Design review of a minibinder against quinol monooxygenase YgiN

The binder covers a helical stretch near the C-terminus of Nannocystis quinol monooxygenase YgiN, along with the loop and strand that follow. Glycines leave the helical backbone exposed, with leucines, prolines, a methionine and a glutamate around them. All structures and binding effects described here are predicted by computation rather than measured.

Target sequence: MTTAHDHVHVVATLQAHPDHVAELAALLGELARTSRKQPGNLRFDVHQQSSNPNQLITIEHWDGPASVDAHMTSPHVGEVLGKLGPLLAAPPQIVRYSQIA

Starting binder, 93 residues: GFGYVKVSLEDGEATVRIKIEELSEEELREIIRLIKEIERNDPDIKRITAIVRLKAGPVVVSYEKKNGEVKYRIFFFIEVPNMKELEEIVKEQ

The two are predicted to dock like this:
């Protein structure tokens, strides 16, 4: 059992081209479903910004950095990220957090 | 040179799959040369996506042709120390 101190939270922010929002959302939905099956995943949710529908985020919770690293280096994730890259209007922002409250 | 390269073509798009430990400026220029070679051999191609699997995770280099305009983009899904230098190389294209 990992401790809460080892847990990693990730927020990924993705800006879609307006013509590609639906496709980006579908790919992120696929990523969420497969990510929830990965060892160490505790949460993987996709949200759309309420006043800017072209902005999507993931809110993720992993039991440690090794689980995040294994996820990010998997061939399947690479394939999904390859498909979603061209749909983006700006570089993605992927940031890891530690919970403090 | 690359340790592993696989190219597939489907529906007017090409996907290049590259596995390397780190992405140097030289390696990125090699990837761009490969993308240009693919376009030269198939001028009607609209999109070429290079999925670069680094030791730490993926980086994607994208070529897109739309209305005769060519655009190269690079997407970092992991933190890399030379990110600004790599972005400048892509902007030069």
């Amino acid at each position: 059992m990992t401790t809460a101190h080892d847990h990693v939270h990730v927020v990924a922010t993705l800006q879609a081209h307006p013509d590609h929002v639906a496709e980006l959302a579908a790919l992120l939905g696929e990523l969420a479903r497969t990510s929830r099956k990965q060892p160490g995943n505790l949460r993987f949710d996709v949200h759309q910004q309420s006043s800017n529908p072209n902005q999507l985020i993931t809110i993720e919770h992993w039991d440690g950095p090794a689980s995040v690293d294994a996820h990010m280096t998997s061939p399947h994730v690479g394939e999904v990220l390859g498909k979603l890259g061209p749909l983006l209007a700006a570089p993605p922002q992927i940031v890891r957090y530690s919970q403090i409250a | 040179g690359f340790g592993y390269v696989k190219v597939s073509l489907e529906d007017g798009e090409a996907t290049v799959r590259i596995k390397i430990e780190e992405l140097s400026e030289e390696e990125l220029r090699e990837i761009i040369r490969l993308i240009k070679e693919i376009e030269r051999n198939d001028p009607d191609i609209k999109r070429i996506t290079a999925i670069v699997r680094l030791k730490a995770g993926p980086v994607v280099v994208s070529y897109e042709k739309k209305n005769g305009e060519v655009k190269y983009r690079i997407f970092f899904f992991i933190e890399v120390p030379n990110m600004k230098e790599l972005e400048e190389i892509v902007k030069e294209q």

The binder meets this surface mainly with its beta strands. Each variant is made from the best design so far, the incumbent, and compared with it. All changes are to binder residues.

1. Ile51Gln/Pro58Ala/Phe76Gln is expected to be a much weaker binder than the starting design. In the incumbent, Ile51 lies across target Gly78, Glu79 and Gly82, Pro58 meets target Met72 and Leu81, and Phe76 only grazes target Pro92. The variant cannot be placed reliably. Lost nonpolar contact is a plausible cause, though no single change can be blamed.

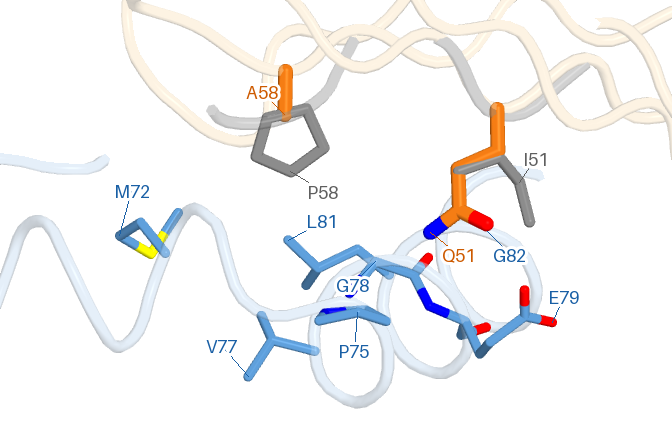
Ile51Gln/Pro58Ala laid onto the earlier design's pose, with old side chains gray, new ones orange, and target residues including Met72, Gly78, Leu81 and Gly82 blue. Each close-up shows one of several predicted models, with close polar atoms joined by dashes; the description keeps to bonds found in a majority of the models.

2. Val59Leu/Phe75Tyr is expected to give a weaker binder. Binder Val59 has no consistent target contact, while Phe75 rests against target Gly85, Leu88 and Pro92. An added hydroxyl may suit that nonpolar patch poorly, but there is no dependable model of the complex to separate the two changes.

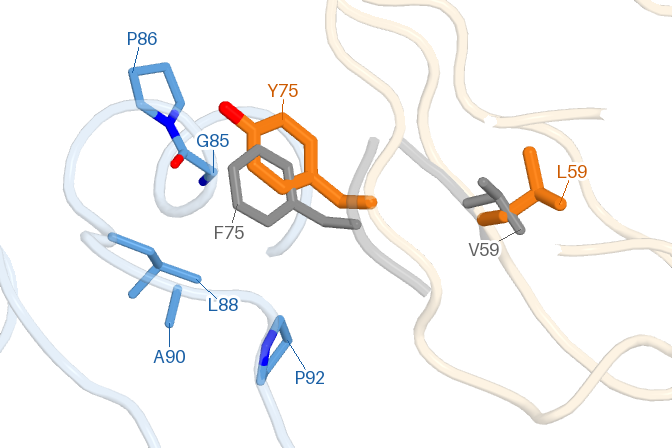
Val59Leu/Phe75Tyr, shown with target Gly85, Leu88 and Pro92.

3. With Lys55Arg/Phe77Ile, the expectation is a weaker binder. Binder Lys55 only brushes target Thr73, whereas Phe77 sits among target Leu81, Leu84, Pro92 and Ile94. The shorter, branched isoleucine may fill this hydrophobic site less well, although the new contacts are uncertain.

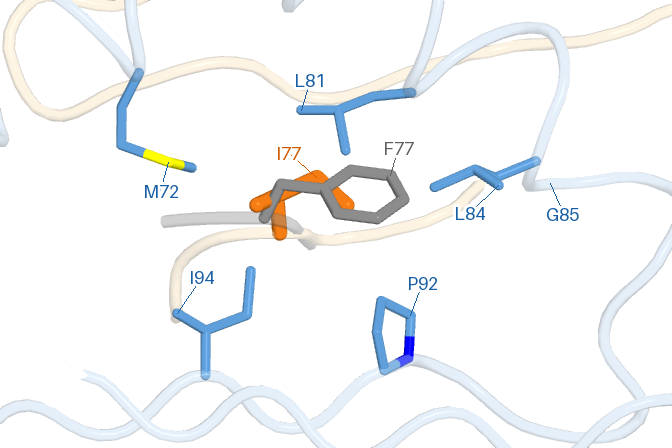
Phe77Ile beside target Leu81, Leu84, Pro92 and Ile94.

4. Ile51Asn alone is expected to make a weaker binder. It puts a polar amide where the binder's third strand covers target Gly78, Glu79 and Gly82. No clear binding arrangement emerges, but the result suggests that this flat stretch of helix prefers a nonpolar partner.

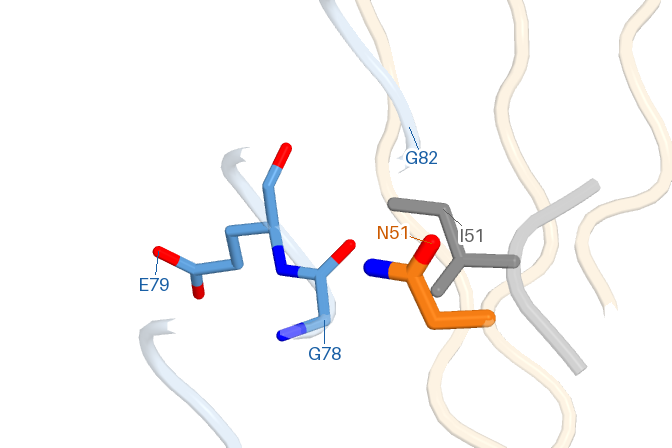
Ile51Asn opposite target Gly78, Glu79 and Gly82.

5. Ile51Thr is also expected to be a weaker binder. Threonine keeps isoleucine's branching but is shorter and carries a hydroxyl. Its placement is unresolved, yet branching alone appears insufficient to cover the same target glycines.

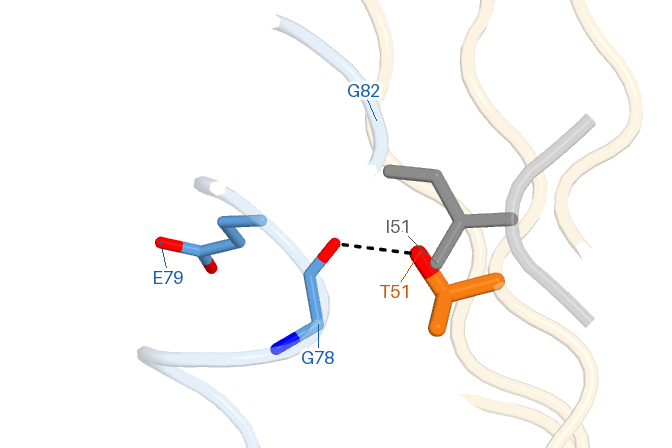
Ile51Thr with target Gly78, Glu79 and Gly82.

6. From Arg17Tyr/Phe75Met/Phe77Arg, a much weaker binder is expected. The changes remove the charge that pairs with target Glu79 and both rings that meet target Pro92. Placing arginine among the target's leucines is probably costly too, but the pose is unreliable and these effects cannot be separated.

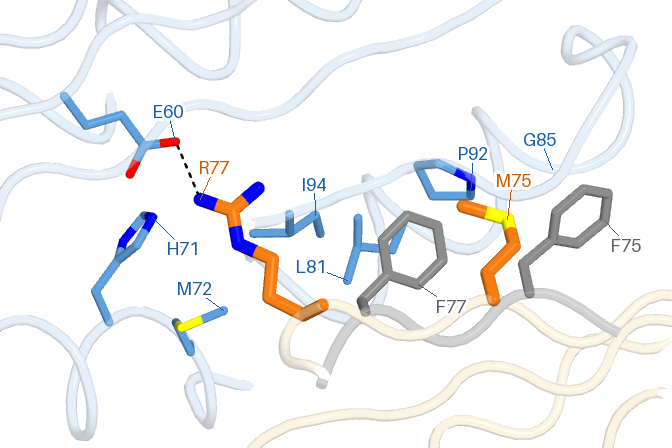
Phe75Met/Phe77Arg near target Leu81, Gly85, Pro92 and Ile94.

7. Ser62Tyr is expected to be a stronger binder and becomes the incumbent. Serine, on the binder's fourth strand, scarcely reaches target Pro86. Tyrosine lies over target Gly82, Gly85 and Pro86 and hydrogen bonds to the backbone of target Leu81. Glycines let a flat ring approach the main chain closely, which likely explains the gain. Binder Arg53 and Arg73 also acquire hydrogen bonds to the backbone of target Thr73 and Gly85, respectively.

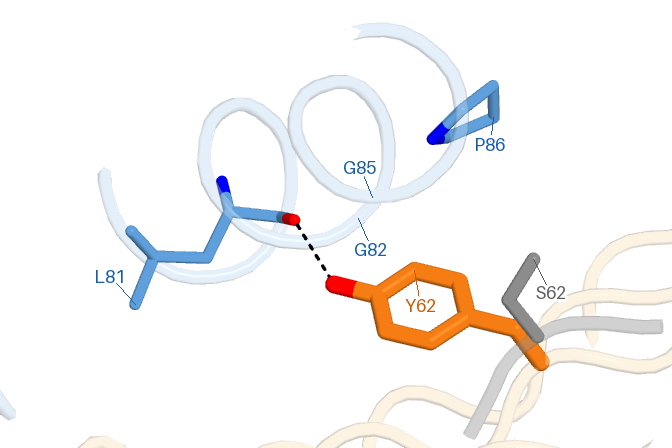
Ser62Tyr alongside target Leu81, Gly82, Gly85 and Pro86.

8. Leu9Ile/Asp11Asn/Arg53Met is expected to yield a stronger binder, and all three changes carry forward. Binder Arg53 hydrogen bonds to the backbone of target Thr73 and leans on target Pro75; methionine trades these for packing against Thr73. Binder positions 9 and 11 have no regular target contact before or after. Methionine may be easier to bury than a charged group, but its contribution is not isolated.

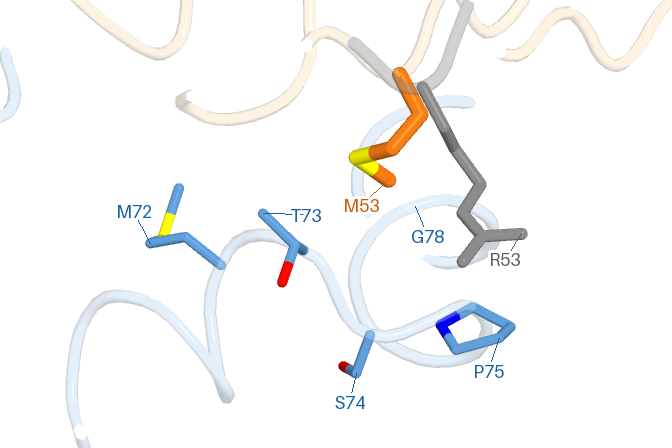
Arg53Met beside target Thr73, Ser74 and Pro75.

9. For Gly57Asn, the expected result is a much weaker binder. This fourth-strand glycine only skims target Met72 and Thr73, and the variant has no trustworthy pose, so contacts do not explain the size of the loss. The position may lack room for a side chain or need a backbone shape that favors glycine.

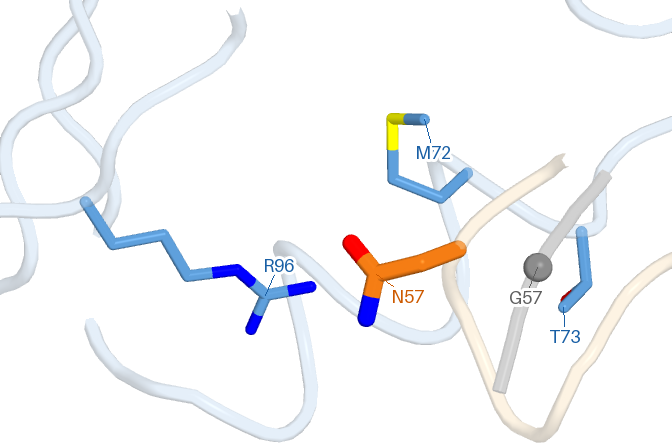
Gly57Asn with target Met72, Thr73 and Arg96.

10. Phe75Tyr/Phe77Leu is expected to be a far weaker binder. In the incumbent, Phe75 spans target Gly85, Leu88, Ala90, Pro91 and Pro92, while Phe77 meets target Leu81, Leu84, Pro92 and Ile94. Making one side chain more polar and the other smaller may disrupt this continuous nonpolar cover, though the new contacts cannot be established.

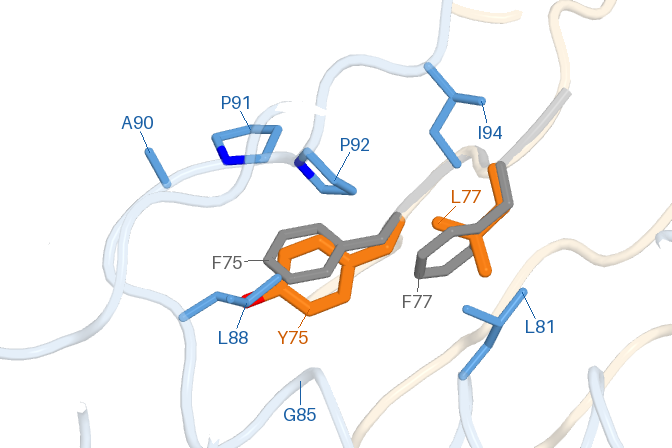
Phe75Tyr/Phe77Leu laid onto the earlier design's pose, with target Leu81, Leu88, Pro92 and Ile94.

11. Thr15Ile/Ile51Thr/Met53Val is expected to produce a weaker binder. Binder position 15 stays out of steady contact, and Val53 still meets target Thr73. Binder Thr51, however, keeps only a glancing contact with target Gly78, and the salt bridge from binder Arg17 to target Glu79 disappears. Reduced coverage of the helix is a likely cause, consistent with variant 5.

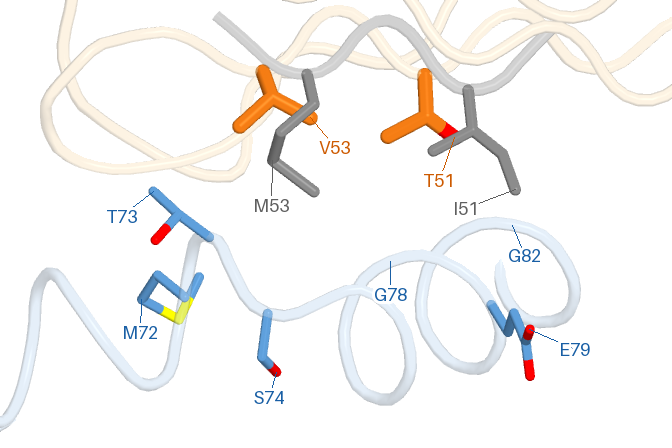
Ile51Thr/Met53Val opposite target Thr73, Gly78, Glu79 and Gly82.

12. With Arg17Glu/Tyr62Ser, a much weaker binder is expected. Binder position 17 now carries the same charge as its former partner, target Glu79, and position 62 gives up the ring and backbone hydrogen bond gained in variant 7. Both plausibly hurt, although the complex is too uncertain to inspect.

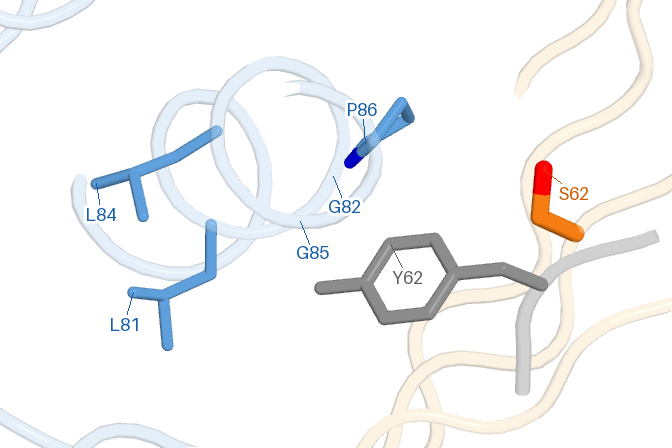
Tyr62Ser near target Leu81, Gly82, Gly85 and Pro86.

13. Phe77Met is expected to be a weaker binder. Methionine still reaches target Leu81, Pro92 and Ile94 but misses Leu84. Elsewhere, binder Ile51 exchanges its contacts with target Glu79 and Gly82 for Leu81, and binder Arg17 loses its salt bridge. The rigid ring in this loop may therefore help seat the whole sheet.

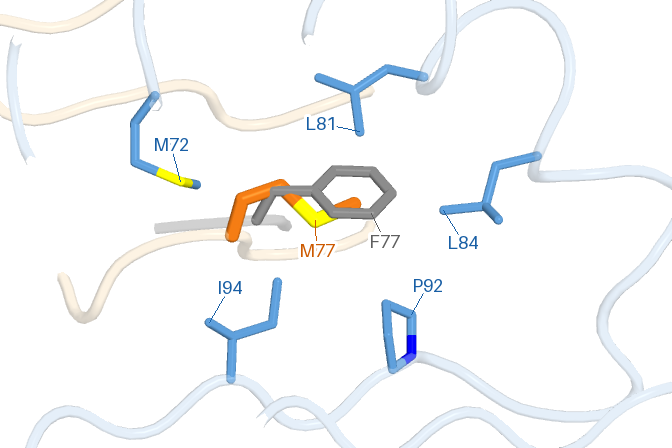
Phe77Met among target Leu81, Leu84, Pro92 and Ile94.

14. Val60Ile/Glu88Gln is expected to make a stronger binder, and this variant takes over as incumbent. Binder Val60 contacts target Leu81 at this stage; isoleucine, one carbon larger, reaches both Leu81 and Gly82. Binder position 88, in a helix, has no persistent target contact in either form. Fuller packing is a reasonable explanation, but neither change is tested alone.

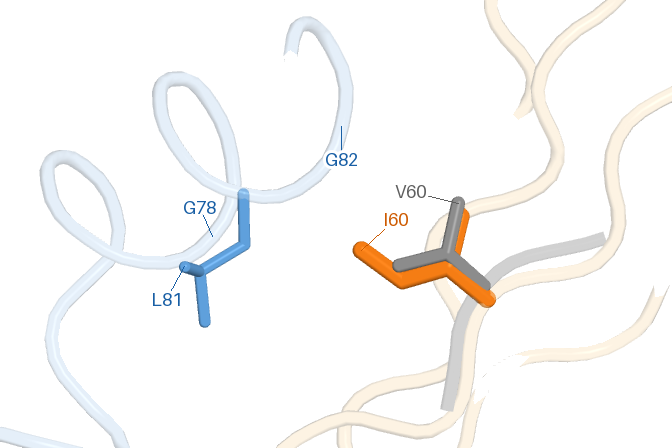
Val60Ile facing target Gly78, Leu81 and Gly82.

15. Pro58Ala/Phe75Tyr is expected to be a much weaker binder. Where proline rests on target Met72, alanine only brushes Met72 and Leu81. Tyrosine keeps the phenylalanine's contacts, but binder Arg73 loses its hydrogen bond to the backbone of target Leu88. A new contact between binder Ala56 and target Asp69 apparently does not compensate, and either change could be responsible.

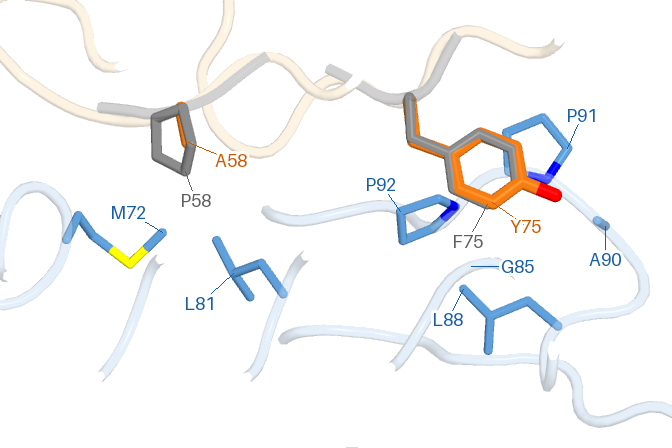
Pro58Ala/Phe75Tyr with target Met72, Leu81, Leu88 and Pro92.

16. For Arg47Pro/Ile51Trp/Arg73Lys, the expectation is a far weaker binder. In the incumbent, Arg47 meets target Pro86, Ile51 covers target Gly78 and Gly82, and Arg73 bonds to the backbone of target Gly85 and Leu88. Proline could distort the strand, tryptophan could crowd the helix, and lysine may not span both backbone sites. Without a credible pose, all three remain possible.

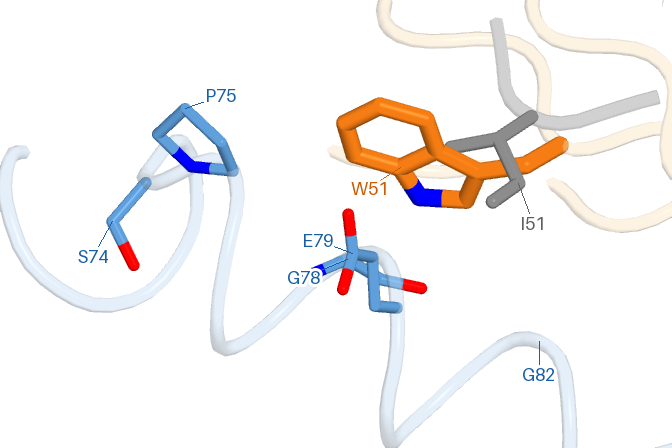
Ile51Trp beside target Pro75, Gly78, Glu79 and Gly82.

17. Ile51Asn/Lys55His/Ala56Thr is expected to give a weaker binder. Binder Asn51 replaces broad packing with a hydrogen bond to the backbone of target Gly78, and binder Arg17 loses its salt bridge. In the binder's loop, His55 remains marginal to target Thr73, while Thr56 meets target Asp69. Read with variant 4, this suggests that the hydrogen bond is a poor substitute for isoleucine's nonpolar cover.

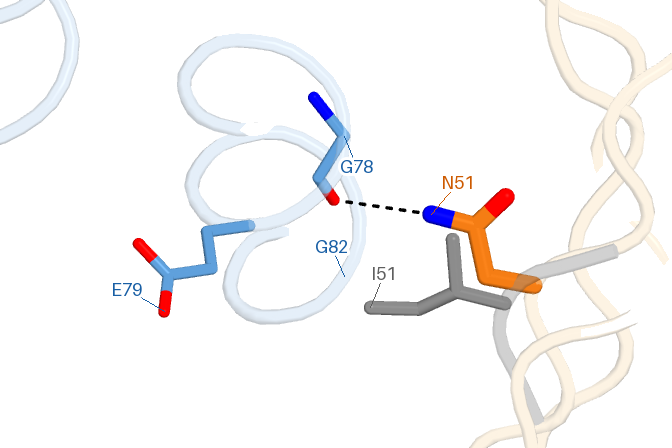
Ile51Asn alongside target Gly78, Glu79 and Gly82.

18. Ile51Tyr/Ile60Thr/Phe75Ser is expected to be a much weaker binder. The incumbent's two isoleucines cover the target helix around Gly78, Leu81 and Gly82, and its phenylalanine covers the following loop. The variant cannot be positioned with confidence. Adding hydroxyls and altering size at all three sites probably disrupts the hydrophobic center of the interface.

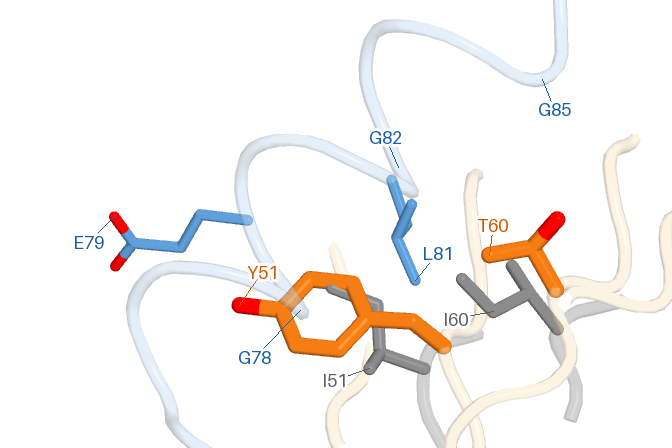
Ile51Tyr/Ile60Thr opposite target Gly78, Glu79, Leu81 and Gly82.

19. From Arg17Tyr/Ala56Leu/Phe75Asn, a weaker binder is expected. Binder Tyr17 contacts target Pro75 instead of pairing with Glu79, and binder Leu56 makes only fleeting contacts. Binder Asn75 retains target Pro92 but loses Gly85, Leu88 and Pro91. Binder Ile51 also leaves target Gly82, and binder Arg73 loses its bond to target Leu88, so the cost may be spread across the interface.

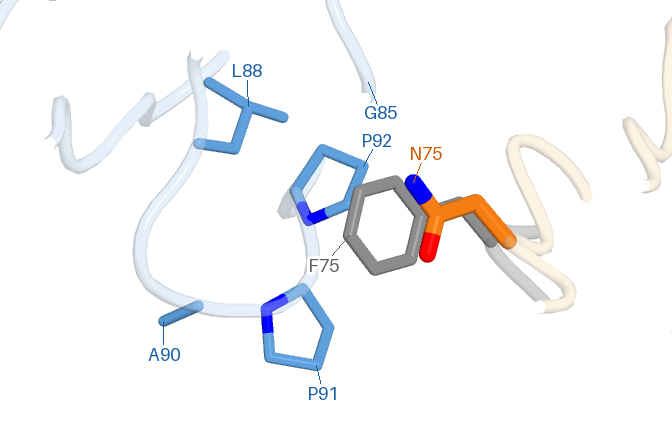
Phe75Asn near target Gly85, Leu88, Pro91 and Pro92.

The best design overall is variant 14, which carries Leu9Ile/Asp11Asn/Arg53Met/Val60Ile/Ser62Tyr/Glu88Gln. It is expected to be a much stronger binder than the starting design, and its interface is predicted with confidence.

Final sequence: GFGYVKVSIENGEATVRIKIEELSEEELREIIRLIKEIERNDPDIKRITAIVMLKAGPVIVYYEKKNGEVKYRIFFFIEVPNMKELEQIVKEQ

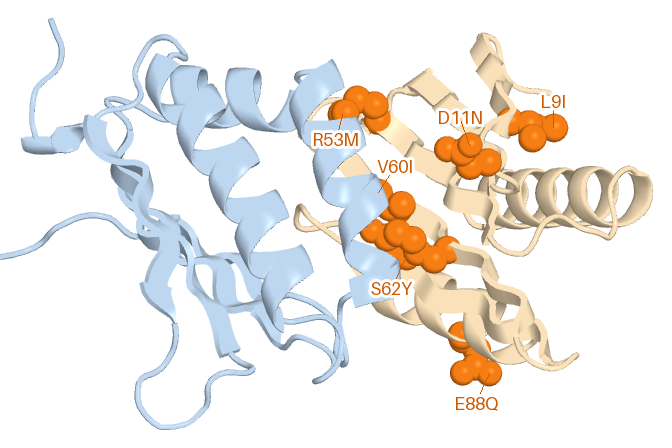
The whole final complex, with the target pale blue, the binder pale orange, and side chains that differ from the start as orange spheres.

The predictions favor close, mostly nonpolar cover of the target's glycine-rich helical face, supplied by binder Ile51, Ile60 and Tyr62. Tyrosine at 62, which combines a flat ring with a backbone hydrogen bond, is the only gain traced to a single change. Ile60, like Met53 against target Thr73, arrives alongside other changes. Phenylalanines are favored at binder positions 75 and 77, over the patch formed by target Leu81, Leu88, Pro92 and Ile94, with the cleaner evidence at 77.

Around this center, the predictions favor keeping binder Gly57. Less directly, they support binder Arg17 for its salt bridge to target Glu79, binder Arg73 for the backbone of target Gly85 and Leu88, and binder Pro58 against target Met72. They disfavor small polar side chains at binder position 51, replacement of either contacting phenylalanine, and trading broad nonpolar contact for an isolated hydrogen bond.